Mutational analysis of a minibinder against an integrase SAM-like N-terminal domain-containing protein

A helical tyrosine, flanked by lysines, marks one end of the site studied here on a bacterial integrase SAM-like N-terminal domain-containing protein. Beside it lies a largely nonpolar patch, bordered by further charged residues. The starting design is a helical minibinder of 82 residues. All structures and outcomes below are computed predictions, with no measured affinities behind them.

Target sequence: MNEQKQLSEVIDLWKIDKKQYVKKSSFSAYTLLIENHLLPNFGNKIAIEEADVQNFVFQKLETGLSHKTIKDILIVLKMILKFGAKNKWLQYTPFDIQFPTEREKHTIEVLTKSDQKK

Starting binder sequence: QQQLANAGFDPDDAVDDAEFQFRLQAEQDGRYEGFELSDDDIEEARDLFREVMARSRDGNYDEAFEALMQRLEAIAEAKAQQ

Predicted starting complex, target first:
Amino acid sequence: MNEQKQLSEVIDLWKIDKKQYVKKSSFSAYTLLIENHLLPNFGNKIAIEEADVQNFVFQKLETGLSHKTIKDILIVLKMILKFGAKNKWLQYTPFDIQFPTEREKHTIEVLTKSDQKK
Amino acid sequence: QQQLANAGFDPDDAVDDAEFQFRLQAEQDGRYEGFELSDDDIEEARDLFREVMARSRDGNYDEAFEALMQRLEAIAEAKAQQ
């Protein structure tokens, strides 16, 4: 019995479930954000911690994504994590993610917690 | 007629879906960049979803979701008129 799954595996199951009751336009938008952002950054992760998500936000801001787009991505991530936690495939605790204001410019230097891919 | 599974009809999940869809539509319409729901807005939306689902004979998800979308539109209009 698998109690832990990589996020990519949870996403596959989430999409099967979600497709049954959401509008096609929403499902298409979810899929786009998953493929462009969530899978590349989190797909192989078994655990997704608040610090990892905070770092992801800062990195996406550096690439020029708007706050709106990043917040949309986080809504999708939250739904997937809640789904995974409800099914006992991963652990999820609500994140408190900080967004800098448009006027605040600071060097985003996040300490690397688990810092290395091995 | 579709009897959807309980796991898929968590009011919290439905509100997340509605928030996402509303923000998608607002972007396409060129409206409301930066609109956000307060915690109170979210709680009221969950209650609305529960209410509509309970009064529908078949637990009609589409009806409840449309009610959520109408509520979010009203919230957005109220905030825009400040």
């Amino acid at each position: 019995m698998n109690e832990q799954k990589q996020l990519s595996e949870v996403i596959d199951l989430w999409k099967i479930d979600k497709k049954q009751y959401v509008k096609k336009s929403s499902f298409s938008a979810y899929t786009l954000l998953i493929e462009n952002h969530l899978l590349p950054n989190f797909g192989n992760k078994i655990a997704i911690e608040e610090a990892d998500v905070q770092n992801f936000v800062f990195q996406k801001l550096e690439t020029g994504l708007s706050h709106k787009t990043i917040k949309d991505i986080l809504i999708v991530l939250k739904m997937i994590l809640k789904f995974g936690a409800k099914n006992k495939w991963l652990q999820y605790t609500p994140f408190d993610i900080q967004f800098p204001t448009e006027r605040e410019k600071h060097t985003i230097e996040v300490l690397t917690k688990s810092d290395q891919k091995k | 007629q579709q009897q959807l599974a309980n796991a898929g009809f968590d009011p919290d999940d439905a509100v997340d879906d509605a928030e996402f869809q509303f923000r998608l539509q607002a972007e396409q319409d060129g409206r409301y960049e930066g609109f956000e729901l307060s915690d109170d807005d979210i709680e009221e939306a969950r209650d609305l979803f529960r209410e509509v689902m309970a009064r529908s004979r078949d637990g009609n998800y589409d009806e409840a979701f449309e009610a959520l979308m109408q509520r979010l539109e009203a919230i957005a209009e109220a905030k825009a008129q400040q």

In the starting model, the binder lays helix 1 across the site. Its F20 sits among target A29, Y30, L33, D72, I75 and V76, its F9 and Y61 rest against target Y21, and its acidic side chains pair with target lysines. Each round mutates the baseline, meaning the best design so far, and is judged against it. All mutations are in the binder.

Round 1 introduces Q21A in helix 1, and the modelled interface deteriorates sharply. Binder Q21 only grazes target S26, yet the alanine variant cannot be placed reliably on the target. So light a contact does not explain the size of the loss.

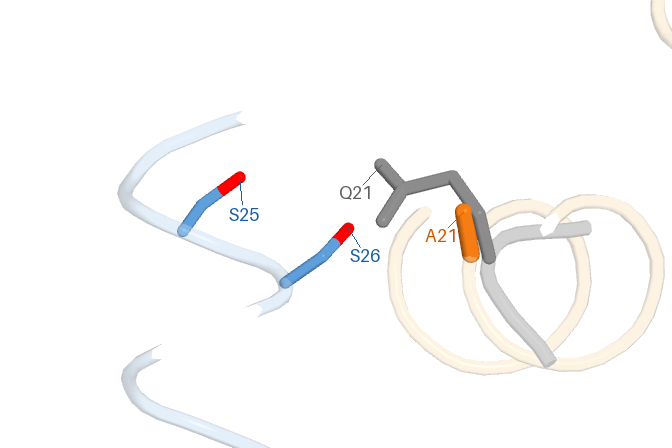
Q21A near target S25 and S26, with the old side chain in gray, the new one in orange and target residues in blue. Here and below, any dashes link polar atoms that lie close in one sampled model; a bond that most other predictions lack is treated as absent in the text.

Round 2 tests R23Q, also in helix 1, and the variant is expected to be a much weaker binder. Binder R23 forms a salt bridge with target D72, lies against target K68 and hydrogen-bonds to its backbone. Glutamine is shorter and uncharged, which may be why no dependable binding arrangement emerges.

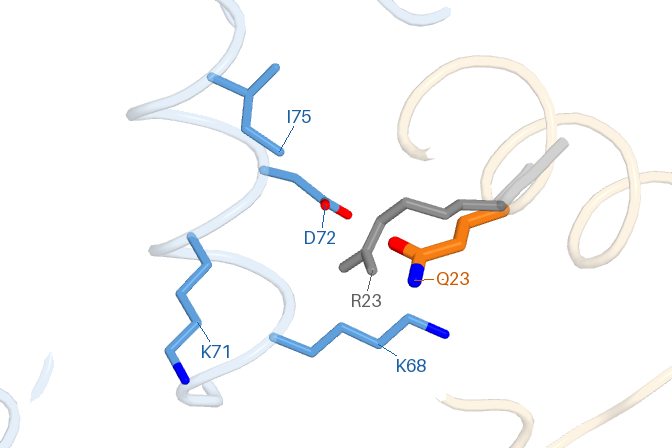
R23Q with target K68, K71, D72 and I75.

With I42K in helix 2, round 3 improves the modelled interface greatly, and this design becomes the baseline. Neither side chain keeps a steady contact with the target, but the binder shifts position. Salt bridges form from binder D10 to target K82 and from binder D12 to target K78, and binder D13 settles against target M79. Meanwhile D13 releases target K18, and binder D16 leaves target M79 and K82. The benefit appears indirect, and these exchanges do not reveal its cause.

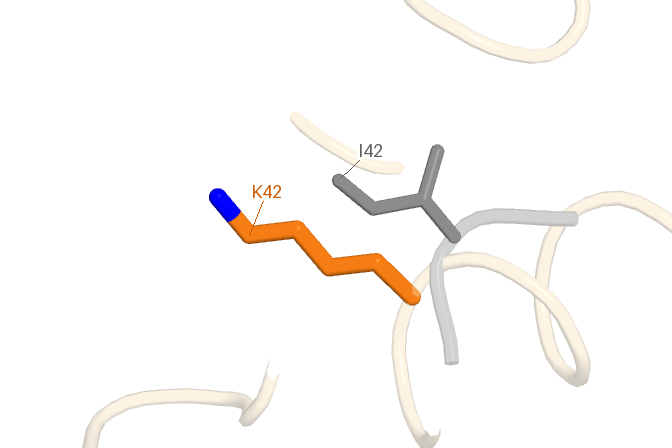
I42K, with no target residue near enough to be drawn.

Round 4 places D17H in helix 1, giving a design that is expected to be a stronger binder and is carried forward. The aspartate pairs with target K18, touches target V22 and hydrogen-bonds to target Y30. Histidine gives up the salt bridge, keeps the other contacts and adds packing against Y30. Binder D13 now engages target K18 and Y21 instead of M79, binder D10 moves from target K82 to K86, and binder D12 loses target K78. A polar ring plausibly suits this spot because it can both pack and hydrogen-bond, leaving K18 to a neighbouring acid.

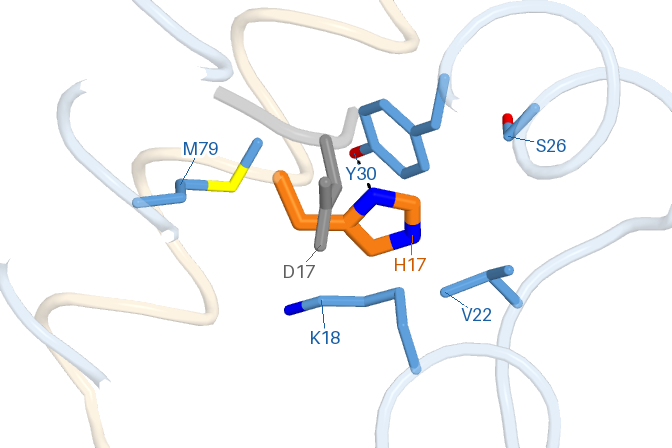
D17H among target K18, V22, S26, Y30 and M79.

Round 5 combines Q21W+Y61V, and the modelled interface deteriorates severely. In the baseline, binder Q21 hydrogen-bonds to target S26, while binder Y61, in helix 3, leans on target Y21. The variant has no trustworthy placement. Added bulk at position 21 or the missing ring at position 61 could be responsible, but the effects cannot be separated.

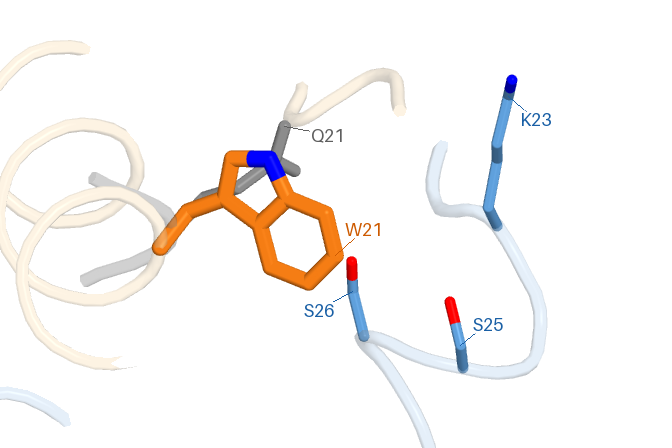
Q21W beside target K23, S25 and S26.

Y61F, in round 6, is expected to make a much weaker binder. Phenylalanine still contacts target Y21, but binder D13 loses its hydrogen bond to that tyrosine, and binder E27 no longer lies against target K68. The hydroxyl may help position nearby groups in this baseline, although the contacts account poorly for so large an effect.

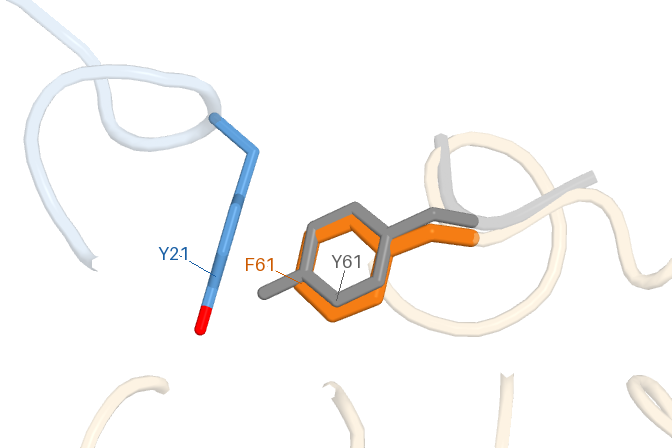
Y61F next to target Y21.

Round 7 pairs F9V+H17I, and the modelled interface deteriorates markedly. Binder F9, in the loop before helix 1, normally rests on target Y21, while binder H17 engages target V22 and Y30. The variant finds no reliable position. Both replacements remove a ring, and isoleucine cannot supply the hydrogen bond to Y30, but this round does not apportion the loss.

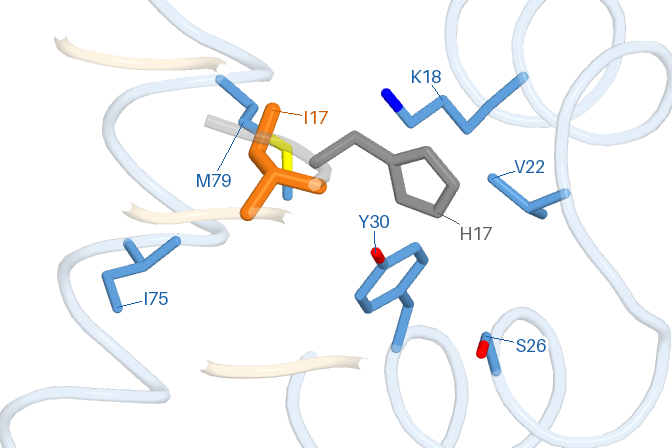
H17I with target residues including K18, V22, Y30 and M79.

The charge reversal D13K in helix 1, tested in round 8, yields what is expected to be a far weaker binder. The aspartate forms a salt bridge with target K18 and a hydrogen bond with target Y21. With lysine, the binding arrangement becomes uncertain, probably because a positive charge now faces target K18, K82 and K86.

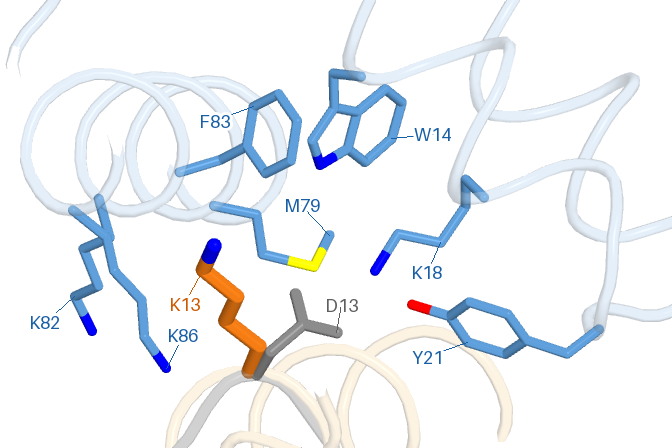
D13K laid onto the earlier design's pose, with target residues including K18, Y21, K82 and K86.

In round 9, F20Y in helix 1 causes a large deterioration of the modelled interface. Tyrosine retains contact with target Y30, L33, D72 and V76 but loses A29 and I75. The binder shifts, separating its D10 from target K86 and its L24 from target A29. The likely reason is that this mostly nonpolar pocket accommodates an added hydroxyl poorly.

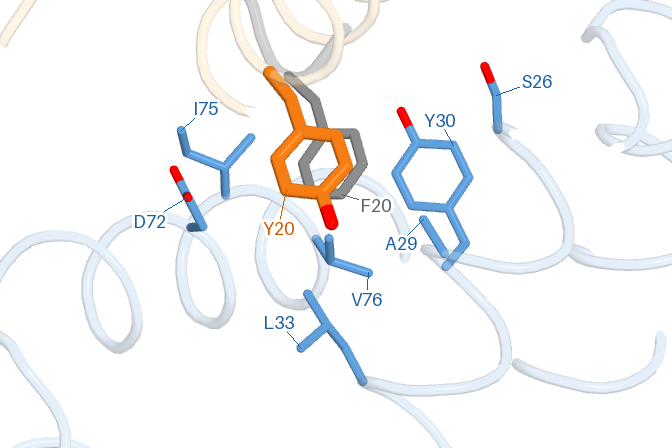
F20Y among target A29, Y30, L33, D72, I75 and V76.

Round 10 tries H17E, and the product is expected to be a much weaker binder. Glutamate pairs with target K18 but abandons the histidine's contacts with target V22 and Y30. Binder D13 loses target K18 and Y21, and binder D16 comes away from target M79. New contacts from binder D10 and D13 to target K82, and from binder D12 to target K78, do not compensate. As with the original aspartate, an acid here may compete with D13 for the same lysine while covering Y30 less well than histidine.

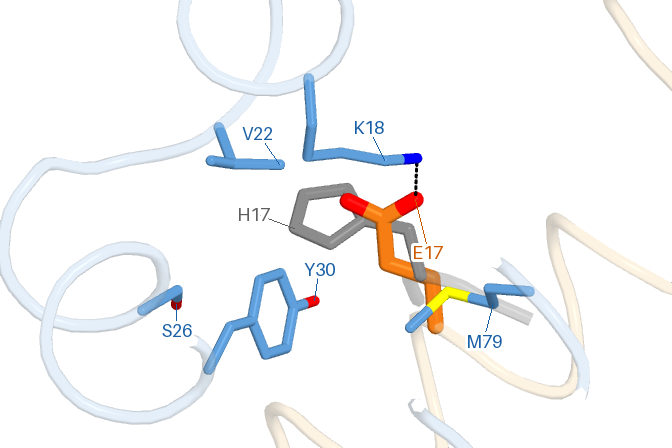
H17E with target K18, V22, S26, Y30 and M79.

Round 11 brings D16W into helix 1, and the modelled interface deteriorates steeply. Binder D16 lies against target M79 and forms a salt bridge with target K82, whereas the variant has no convincing placement. Tryptophan removes the complementary charge and is probably too bulky for this position.

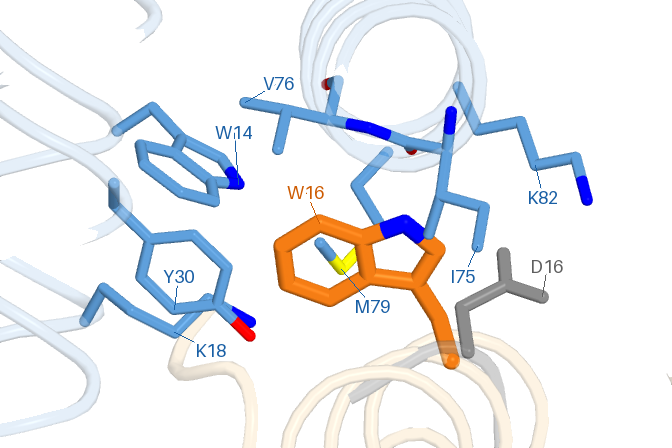
D16W laid onto the earlier design's pose, with target residues including W14, I75, M79 and K82.

The round 12 design, E27K+E36D, is expected to be a far weaker binder. Binder E27 in helix 1 and E36 in the following loop lie along target K68 and K71, respectively, and form salt bridges with them. The new K27 holds no steady contact, and D36 merely brushes target K68. Charge repulsion and shortened reach are both plausible causes, and neither is tested alone.

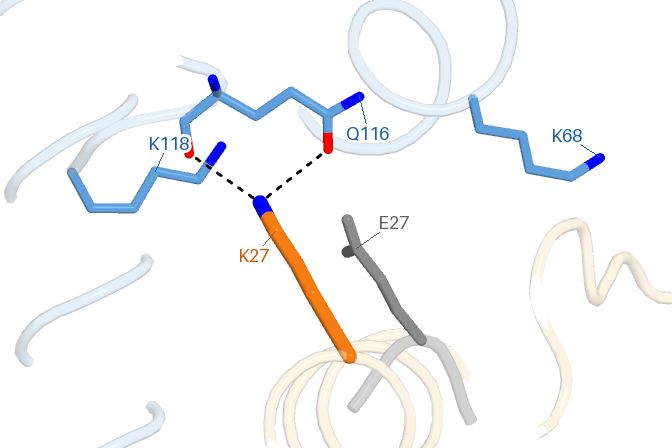
E27K with target K68, Q116 and K118.

Round 13 introduces L24R+F65E, and the modelled interface improves, so both join I42K and D17H in the baseline. In helix 1, arginine rests on target A29 as leucine does, presumably through its aliphatic stem. Position 65, in helix 3, has no steady target contact before or after. The hydrogen bond from binder D13 to target Y21 disappears. These contacts do not explain the gain, and neither mutation can be credited individually.

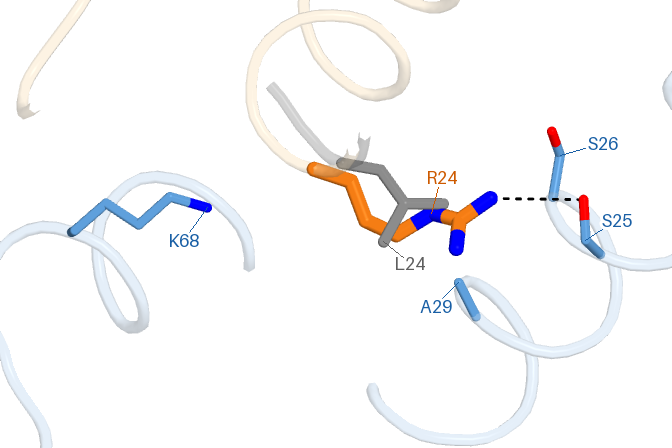
L24R near target S25, S26, A29 and K68.

Round 14 takes F9V alone, and the result is expected to be a weaker binder. Valine still touches target Y21, and binder D13 regains its hydrogen bond to that residue. A small branched side chain probably covers the tyrosine less well than a phenyl ring. The loss is milder than in round 7, suggesting that H17I contributes there, although the baselines differ.

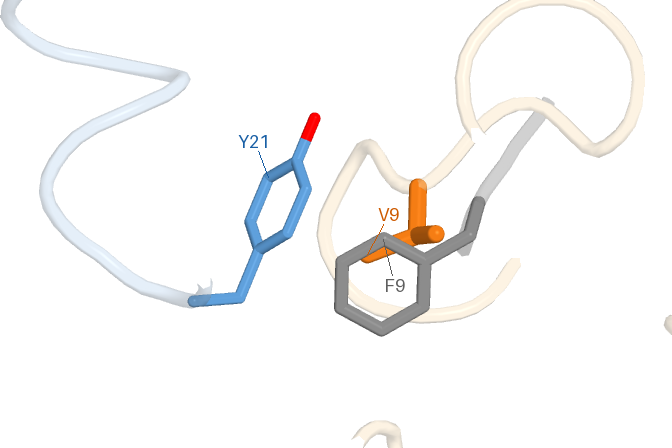
F9V beside target Y21.

L4A, in round 15, leaves the modelled interface essentially unchanged, and the baseline keeps its leucine. This position lies in the binder's N-terminal loop, where neither side chain makes lasting contact with the target, which is consistent with the neutral result.

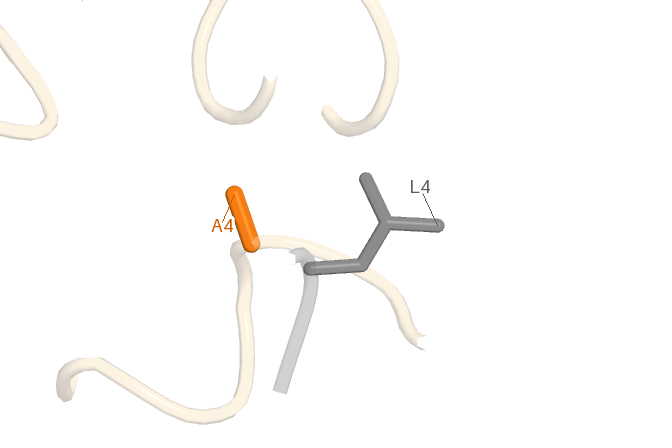
L4A, with no target residue close enough to appear.

Round 16 repeats R23Q on the current baseline, and the modelled interface again deteriorates sharply. The arginine's salt bridge to target D72 and hydrogen bond to the backbone of target K68 give way to glancing contacts with K68, D72 and I75. Binder E36 also loses its packing against target K71. Together with round 2, this suggests that arginine's reach and charge matter in both backgrounds.

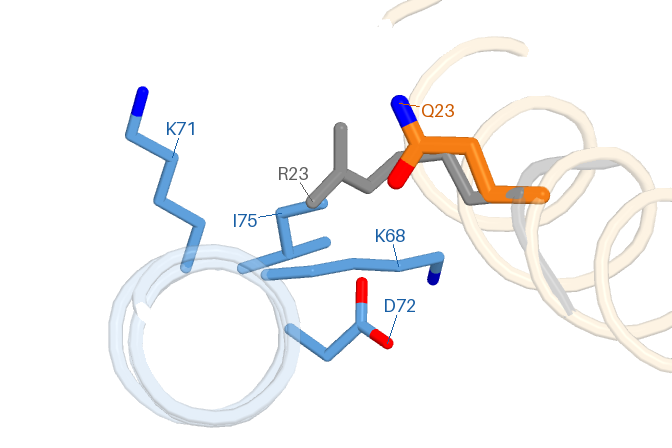
R23Q alongside target K68, K71, D72 and I75.

With R23W, the round 17 design is expected to be a much weaker binder. Tryptophan only skims target K68 and reproduces none of the arginine's polar bonds. Binder E36 again stops lying against target K71, and a new contact between binder A7 and target F83 does not make up the difference. Bulk appears to be no substitute for a positive group facing target D72.

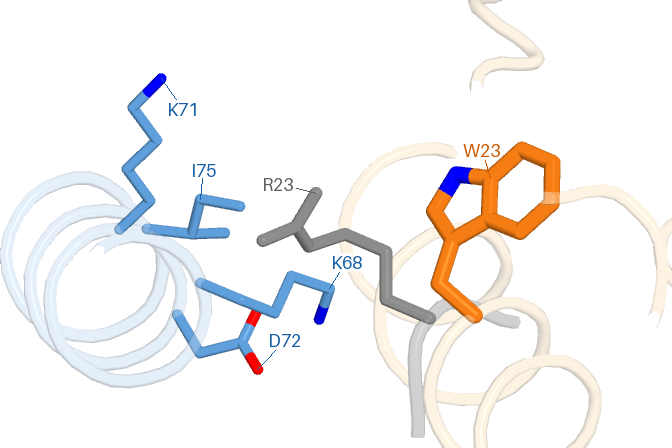
R23W with target K68, K71, D72 and I75.

Round 18 revisits Y61F, and the modelled interface stays about the same, so the baseline retains tyrosine. Either ring rests against target Y21. The contrast with round 6 suggests that the hydroxyl's value depends on the rest of the binder. The hydrogen bond from binder D13 to target Y21, lost in that round, is already absent here, although rounds 13 and 14 show that this bond alone does not track the outcome.

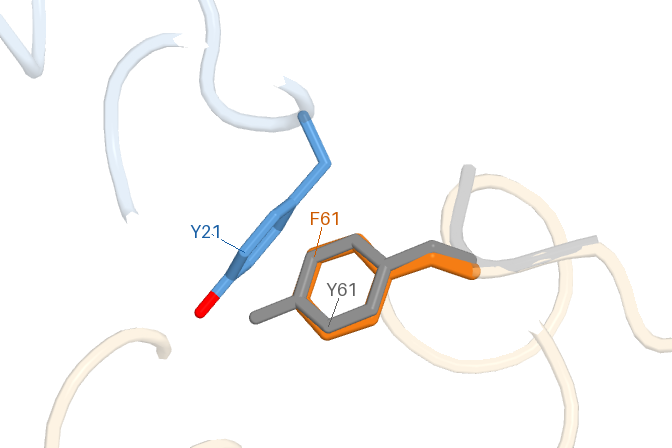
Y61F and target Y21.

The best design overall is the round 13 baseline, which carries D17H+L24R+I42K+F65E. It is expected to be a much stronger binder than the starting design, and its interface is predicted with confidence.

Final binder sequence: QQQLANAGFDPDDAVDHAEFQFRRQAEQDGRYEGFELSDDDKEEARDLFREVMARSRDGNYDEAEEALMQRLEAIAEAKAQQ

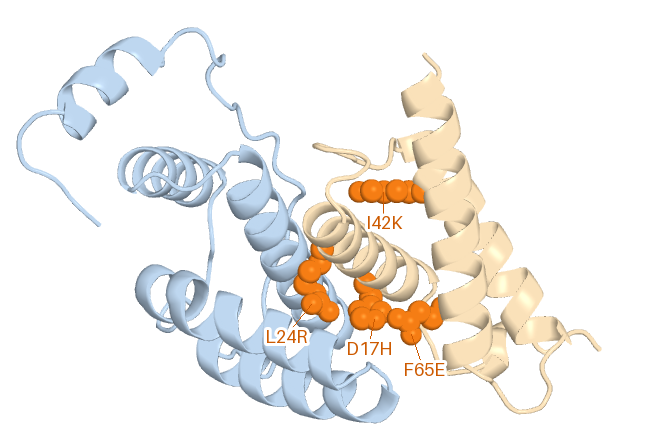
The whole final complex, with the target in pale blue, the binder in pale orange and side chains that differ from the start as orange spheres.

For this target, the predictions favor a helix that presents rings to the nonpolar patch and complementary charges around it. At the centre, they favor phenylalanine at binder position 20 for the pocket around target Y30, L33 and V76, histidine at 17 for target V22 and Y30, and arginine at 23 for target D72 and the K68 backbone. Around these, binder D10, D12, D13 and D16 meet target K18, K82 and K86, while binder E27 and E36 reach target K68 and K71. Target Y21 is best served by aromatic residues at binder positions 9 and 61, with tyrosine the safer choice at 61. Binder K42 and the pairing of R24 with E65 are also favored, for reasons the contacts leave open.

The predictions disfavor a hydroxyl on the ring at binder position 20, an acid at 17, glutamine or tryptophan at 23, and positive or bulky replacements for the acids that face the target's lysines. Binder Q21 is also best retained, despite its modest contact with the target.